Q: The target is a ribbon-helix-helix domain-containing protein from Acetobacteraceae: MCNLLQGRDPADFAQTSRSVRLSGRSTSVRLERVFWDALGEIATAEGVSVPRLIALLHDEAEDWFGDIDNLASLLRAACILYRRRSP

The starting nanobody, numbered sequentially, is: EVQLVESGGGLVQPGGSLTLSCAASGFVSNIRGQAWYRQAPGKKRELVAGIFLFEIQDYMDSVKGRFTISRDNAKNSVYLQMNSLRAEDTAVYYCAAIIRFSSDKREREIYWGQGTLVTVSS

A: All structures and binding outcomes here are computed predictions, not measurements.

Q: Is the nanobody mutant with Phe52Leu, Leu53Asn and Arg100Gln an improvement over the start, our first reference?

A: No, it is predicted to be a large step backward. In the reference, CDR2's Phe52 rests against target Glu60 and Trp64, its neighbor Leu53 meets target Leu56, and CDR3's Arg100 forms a salt bridge with target Asp63. The mutant has no reliable bound model. Losing nonpolar surface or positive charge could be responsible.

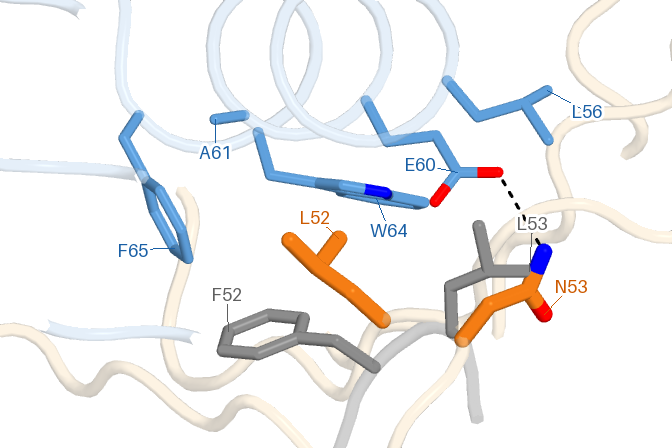
Phe52Leu and Leu53Asn, with old side chains gray, new ones orange and target residues, including Leu56, Glu60 and Trp64, blue. Throughout, dashed lines are the polar contacts of just the one model drawn; only those that persist from model to model count as bonds in the text.

Q: Would Glu55Tyr with Ile98Val be a gain or a loss for binding?

A: A large predicted loss. Binder Glu55 only grazes target Arg85, while Ile98 in CDR3 lies against target Asp63 and Trp64. Valine may be too short there, or tyrosine too bulky at 55, but the mutant cannot be placed well enough to tell.

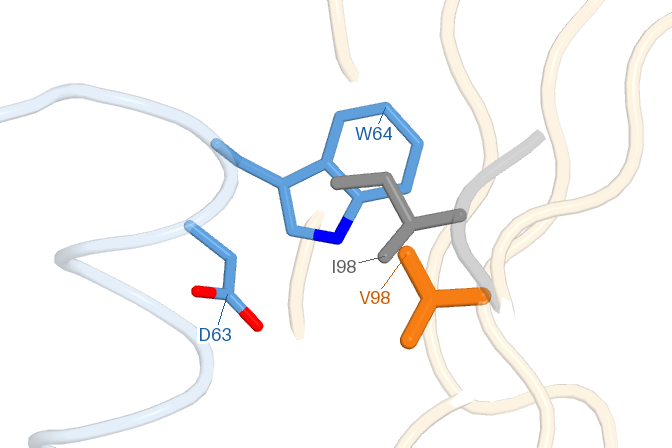
Ile98Val beside target Asp63 and Trp64.

Q: Is the mutant with Gln34Trp, Leu53Gln and Ile98Leu a stronger or weaker binder?

A: Much stronger, by prediction, and it becomes the reference. Where binder Leu53 simply leaned on target Leu56, Gln53 hydrogen-bonds to that residue's backbone and, through both side chain and backbone, to target Glu60. An amide probably suits these polar partners better than a hydrocarbon.

Binder Leu98 keeps isoleucine's partners, and position 34 still only brushes target Trp64, which gains a contact with binder Ile110 and loses one with Tyr37. The hydrogen bonds are the clearest change, but no single substitution can take the credit.

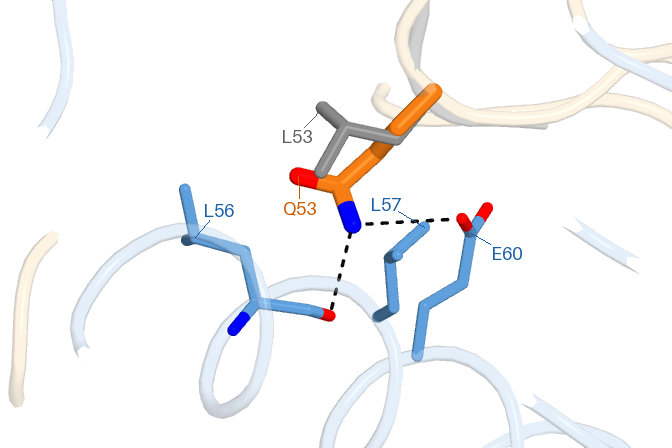
Leu53Gln beside target Leu56, Leu57 and Glu60.

Q: What is the expected effect of Phe52Ala with Ile110Asn?

A: They are expected to diminish binding sharply. Binder Phe52 and Ile110 both lie against target Trp64, and Phe52 also meets target Glu60. No dependable complex emerges, plausibly because alanine and asparagine offer the tryptophan ring much less nonpolar surface.

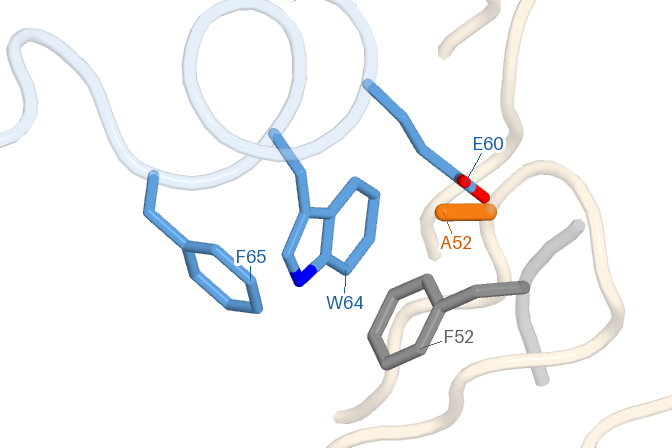
Phe52Ala with target Glu60, Trp64 and Phe65.

Q: Does Gly33His with Trp34Phe improve on the reference?

A: No, the prediction is far worse. Both CDR1 residues make only glancing contact with target Trp64, as Gly33 does with target Glu60. The mutant's placement is uncertain, and these light contacts do not explain the drop, though histidine may need room that glycine does not.

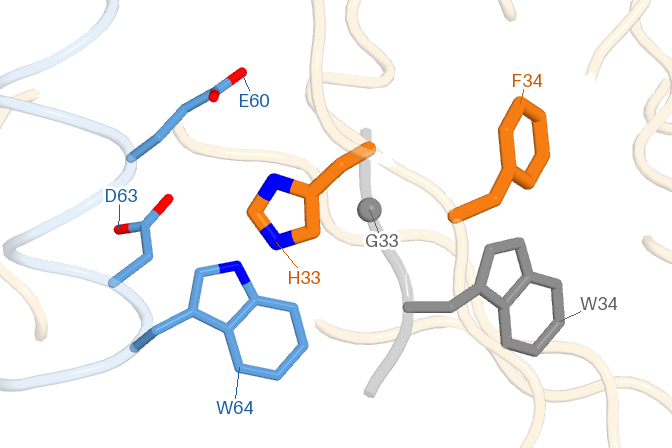
Gly33His and Trp34Phe near target Glu60, Asp63 and Trp64.

Q: Would Glu55Ile with Arg108Lys be a gain or a loss?

A: A heavy computed loss, with no trustworthy bound structure. Binder Glu55 skims target Arg85, and Arg108 rests on target Asp63. Isoleucine may remove a weak charge attraction, while lysine keeps arginine's charge but lacks its broad, flat tip. Either could matter.

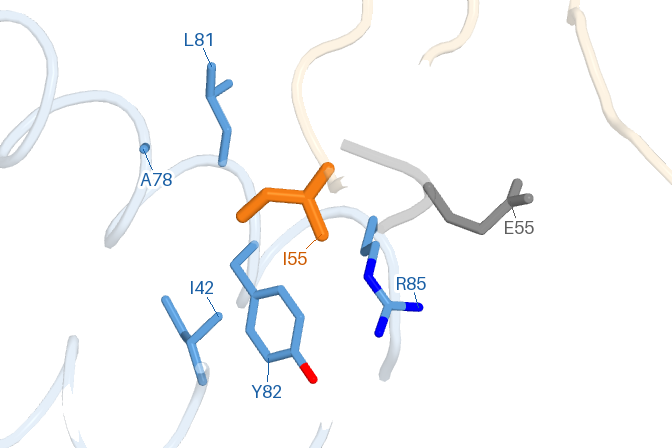
Glu55Ile near target Leu81, Tyr82 and Arg85.

Q: Is the Leu98Phe and Ile110Tyr mutant stronger or weaker?

A: It is predicted to be much weaker. Binder Leu98 and Ile110 both sit against target Trp64, with Leu98 also reaching target Asp63. Aromatic rings might crowd this spot, although there is no reliable model of the mutant to confirm it.

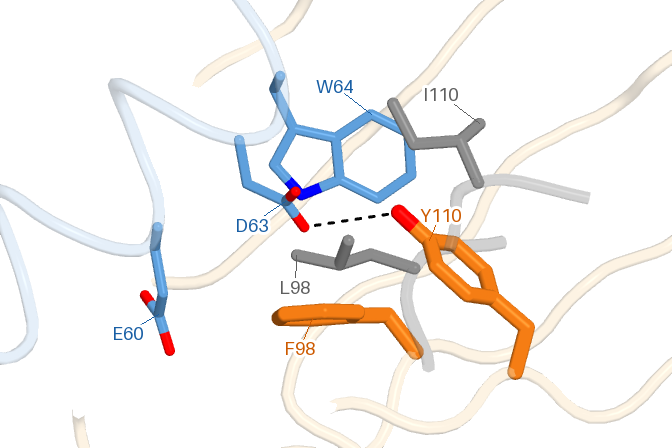
Leu98Phe and Ile110Tyr beside target Glu60, Asp63 and Trp64.

Q: What should Phe54Leu with Arg100Ser do to binding?

A: They are expected to diminish it. Binder Phe54 nestles among target Glu46, Leu53, Leu56, Leu57 and Tyr82. Leucine keeps the backbone hydrogen bond to target Arg85 but no longer reaches the target's leucines, suggesting it underfills a hydrophobic pocket. Ser100 loses arginine's faint touch on target Asp59, and binder Gln53 loses its side-chain hydrogen bond to target Glu60, so the cost may be shared.

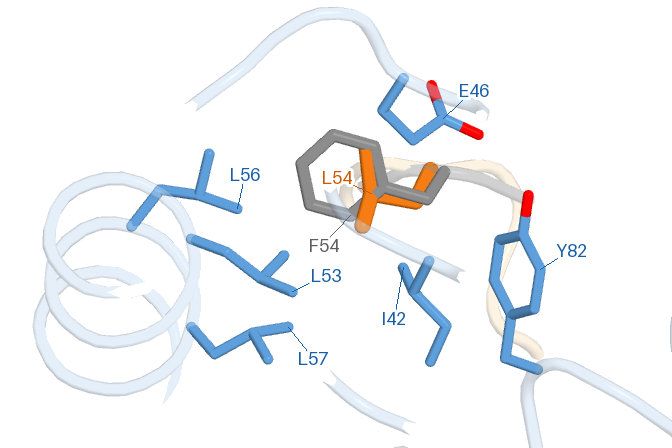
Phe54Leu among target Glu46, Leu53, Leu56, Leu57 and Tyr82.

Q: Is Trp34Ile with Lys105His an improvement?

A: No, it is a predicted step backward. Binder position 34 grazes target Trp64 either way, and neither residue at 105 holds a lasting contact. Binder Tyr37 even returns to target Trp64, so the contacts do not explain this result.

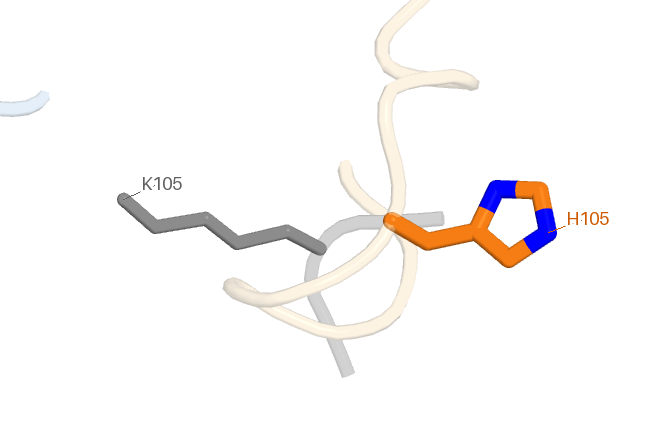
Lys105His, with the old binder laid onto the new pose and no target residue close enough to draw.

Q: Would Gln53Lys, Ile56Tyr and Lys105Thr together be a gain or a loss?

A: A large loss in the predictions, leaving no convincing fit. In the reference, Gln53 hydrogen-bonds to target Leu56 and Glu60, Ile56 lies on target Leu81 and Tyr82, and Lys105 has no stable partner. Lysine may not reproduce the amide's bonding geometry, and tyrosine may be too large for isoleucine's place.

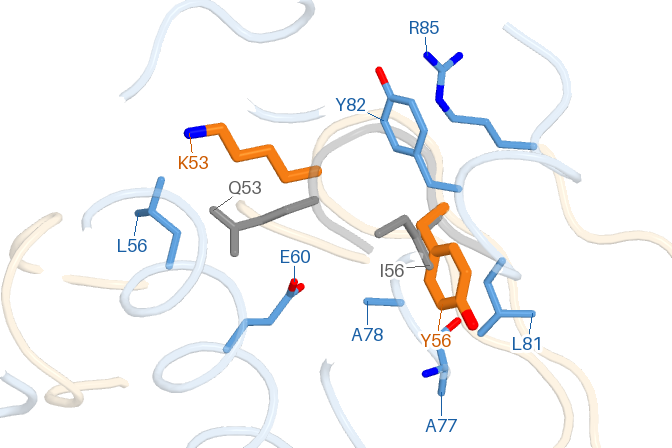
Ile56Tyr and Gln53Lys laid onto the reference pose, near target Leu56, Glu60, Leu81 and Tyr82.

Q: Does Phe54Gly with Leu98Asn make a stronger or weaker binder?

A: A far weaker one, as modelled, with no settled position on the target. Glycine removes the ring that sits between the target's leucines and Tyr82, while asparagine puts a small polar group where binder Leu98 meets target Asp63 and Trp64. Packing probably suffers in both loops.

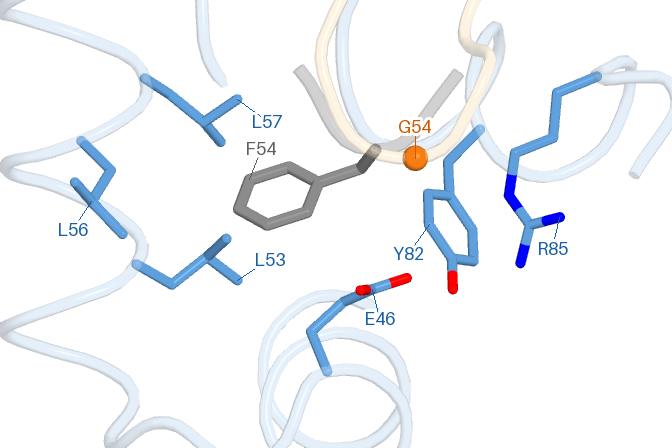
Phe54Gly laid onto the reference pose, among target Leu53, Leu56, Leu57 and Tyr82.

Q: What effect is expected from Gln53His with Lys105His?

A: Binding is expected to diminish. Binder His53 still hydrogen-bonds to target Glu60 and touches target Leu56, but lacks glutamine's bond to the Leu56 backbone. His105 picks up a contact with target Asp59. The missing bond may matter, though Lys105His also appears in an earlier losing mutant and could contribute.

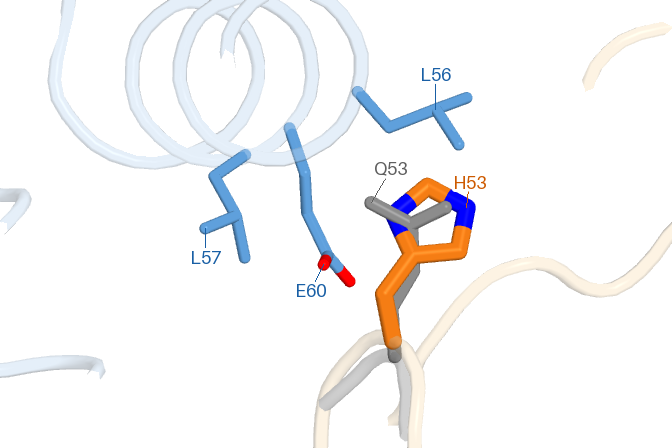
Gln53His beside target Leu56, Leu57 and Glu60.

Q: Do Gln53Met, Ile56Arg and Gln57Ile improve on the reference?

A: No, they are a major predicted setback, and the bound arrangement is unclear. Methionine cannot replace Gln53's side-chain hydrogen bonds, and arginine brings charge to where Ile56 covers target Leu81 and Tyr82. Both look costlier than changing binder Gln57, which only skims target Leu81 and Ser86, but that is inference.

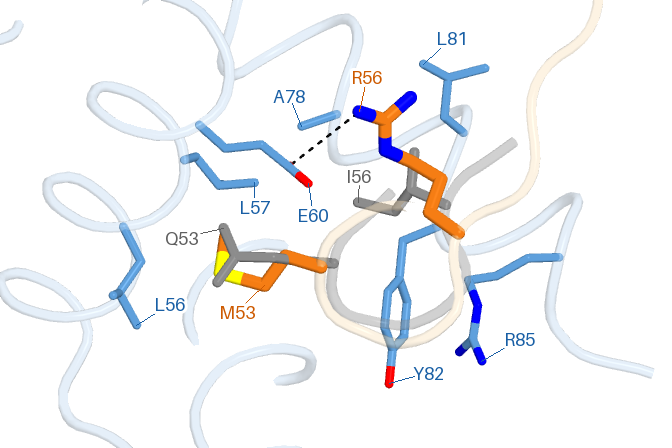
Gln53Met and Ile56Arg near target Leu56, Glu60, Leu81 and Tyr82.

Q: Would Phe52Arg with Gln53Leu be a gain or a loss?

A: A steep modelled loss, without a credible complex. Arginine might attract target Glu60, but it removes the phenyl ring that lies against that residue and target Trp64. Leucine restores the starting residue at binder position 53, giving up the amide's hydrogen bonds. Both changes plausibly hurt.

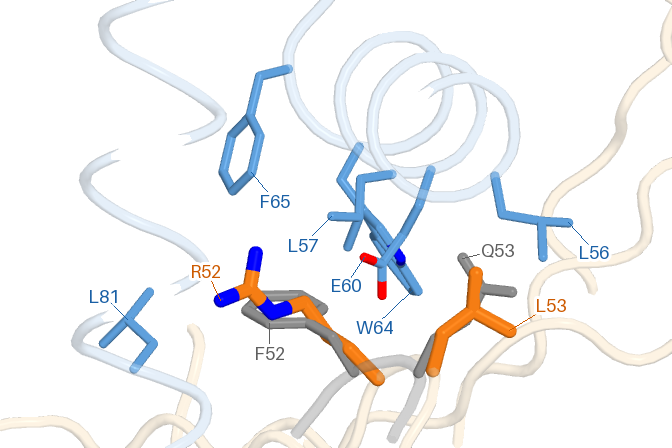
Gln53Leu and Phe52Arg near target Leu56, Glu60 and Trp64.

Q: Is the Phe52Val and Leu98Lys mutant stronger or weaker?

A: Much weaker, the prediction says. Both original side chains press on target Trp64, and the mutant's own contacts cannot be determined. Valine probably lacks phenylalanine's reach. Lysine could in principle pair with target Asp63, so this result alone does not rule out a positive charge at binder position 98.

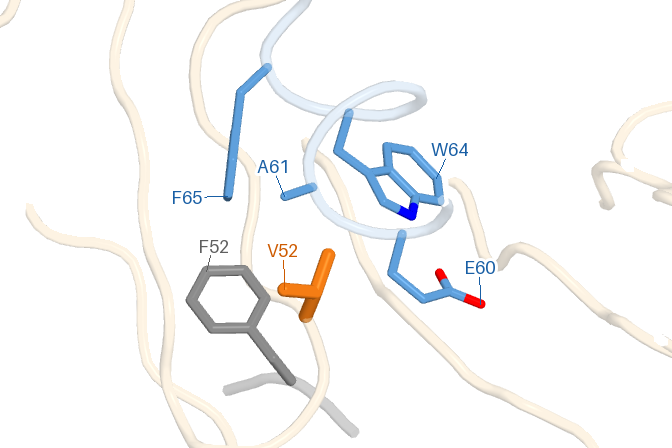
Phe52Val with target Glu60, Ala61, Trp64 and Phe65.

Q: How are Ile56Val, Asp58Arg and Arg108Lys expected to affect binding?

A: They are expected to diminish it greatly. Binder Ile56 and Asp58 both contact target Leu81, while Arg108 meets target Asp63. Trimming the isoleucine, reversing the charge at 58 or reshaping 108 could each be costly, and no reliable structure is available to separate them.

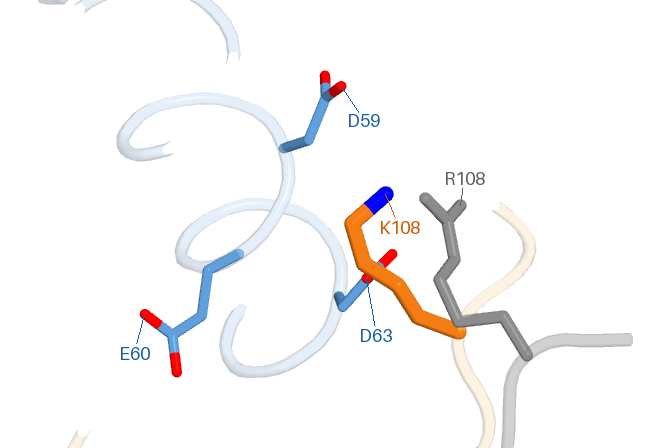
Arg108Lys laid onto the reference pose, near target Asp59, Glu60 and Asp63.

Q: Is Leu98Arg with Glu109Lys an improvement?

A: Yes, a predicted improvement, and this mutant becomes the reference. Binder Arg98 keeps leucine's contacts with target Asp63 and Trp64, reaches target Glu60, and adds a salt bridge to Asp63. Where binder Glu109 had no lasting contact, Lys109 touches target Asp63. Binder Ile110 now does too, while Arg108 lets go.

Both substitutions make CDR3 more positive beside an acidic helix, which probably helps, though their shares are unknown.

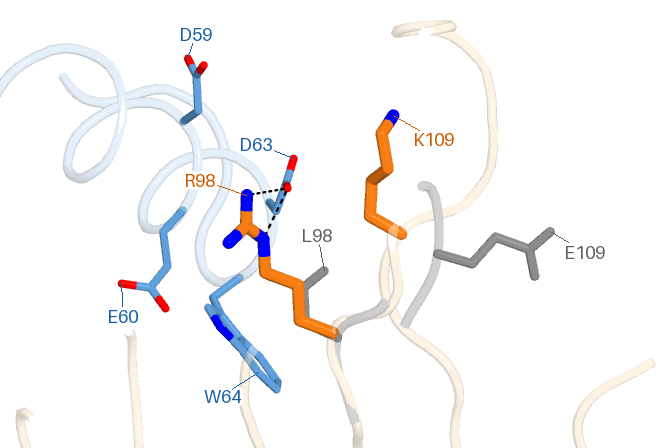
Leu98Arg and Glu109Lys beside target Asp59, Glu60, Asp63 and Trp64.

Q: Would Phe54Gln with Asp58Ile be a gain or a loss?

A: A large predicted loss, with no well-defined bound position. Glutamine is probably a poor match for the leucine-lined target pocket that holds Phe54. Isoleucine at binder position 58 might seem suited to target Leu81, which Asp58 touches, but its own effect is hidden in the pair.

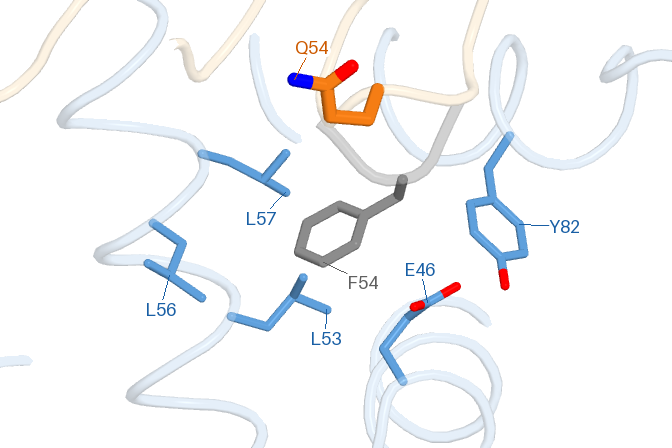
Phe54Gln laid onto the reference pose, among target Glu46, Leu53, Leu56, Leu57 and Tyr82.

Q: Is the Gly33Glu and Arg98Lys mutant stronger or weaker?

A: Weaker, as computed. Binder Lys98 stays against target Trp64 and forms salt bridges with target Glu60 and Asp63. Glu33 hydrogen-bonds to target Trp64, which glycine only brushed, and binder Tyr37 bonds to that residue's backbone.

However, Glu33 puts a negative charge near target Glu60, and binder Gln53 loses its hold on target Leu56 and its side-chain bond to Glu60. The repulsion and those losses may outweigh the new bonds.

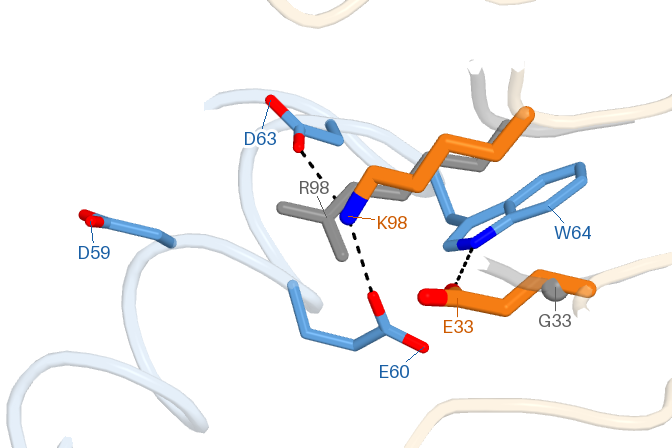
Arg98Lys and Gly33Glu near target Asp59, Glu60, Asp63 and Trp64.

Q: Which design ranks best overall?

A: The one carrying Gln34Trp, Leu53Gln, Ile98Arg (by way of leucine) and Glu109Lys. It is predicted to bind far better than the start, and its interface is modelled with confidence.

Its sequence is: EVQLVESGGGLVQPGGSLTLSCAASGFVSNIRGWAWYRQAPGKKRELVAGIFQFEIQDYMDSVKGRFTISRDNAKNSVYLQMNSLRAEDTAVYYCAARIRFSSDKRERKIYWGQGTLVTVSS

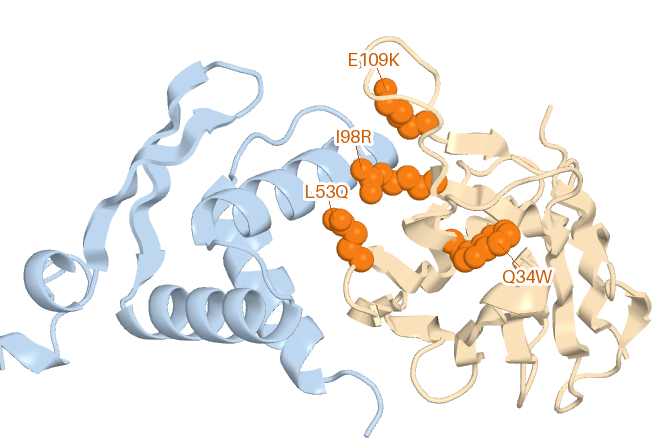
The whole final complex, with the target pale blue, the binder pale orange and side chains that differ from the start as orange spheres.

Q: What does this target want from a binder?

A: The predictions favor hydrophobic packing bordered by well-matched polar groups, though every mutant combines substitutions, so preferences at single positions are inferred. In CDR2, they favor Phe52 against target Trp64, Phe54 in the pocket of target Leu53, Leu56, Leu57 and Tyr82, and Ile56 on target Leu81 and Tyr82. Binder position 53 does best with glutamine, whose amide bonds to target Glu60 and the Leu56 backbone.

In CDR3, they favor positive side chains around target Asp63: Arg98, Arg100 and Lys109. Binder Ala35, Ala96 and Ile110 complete the nonpolar surround of target Trp64, and framework Leu47 covers target Phe65.

The predictions disfavor mutants that give up either CDR2 phenylalanine, replace Gln53 or Ile56, put aromatic rings at both 98 and 110, or place bulk or negative charge at binder position 33, close to target Glu60.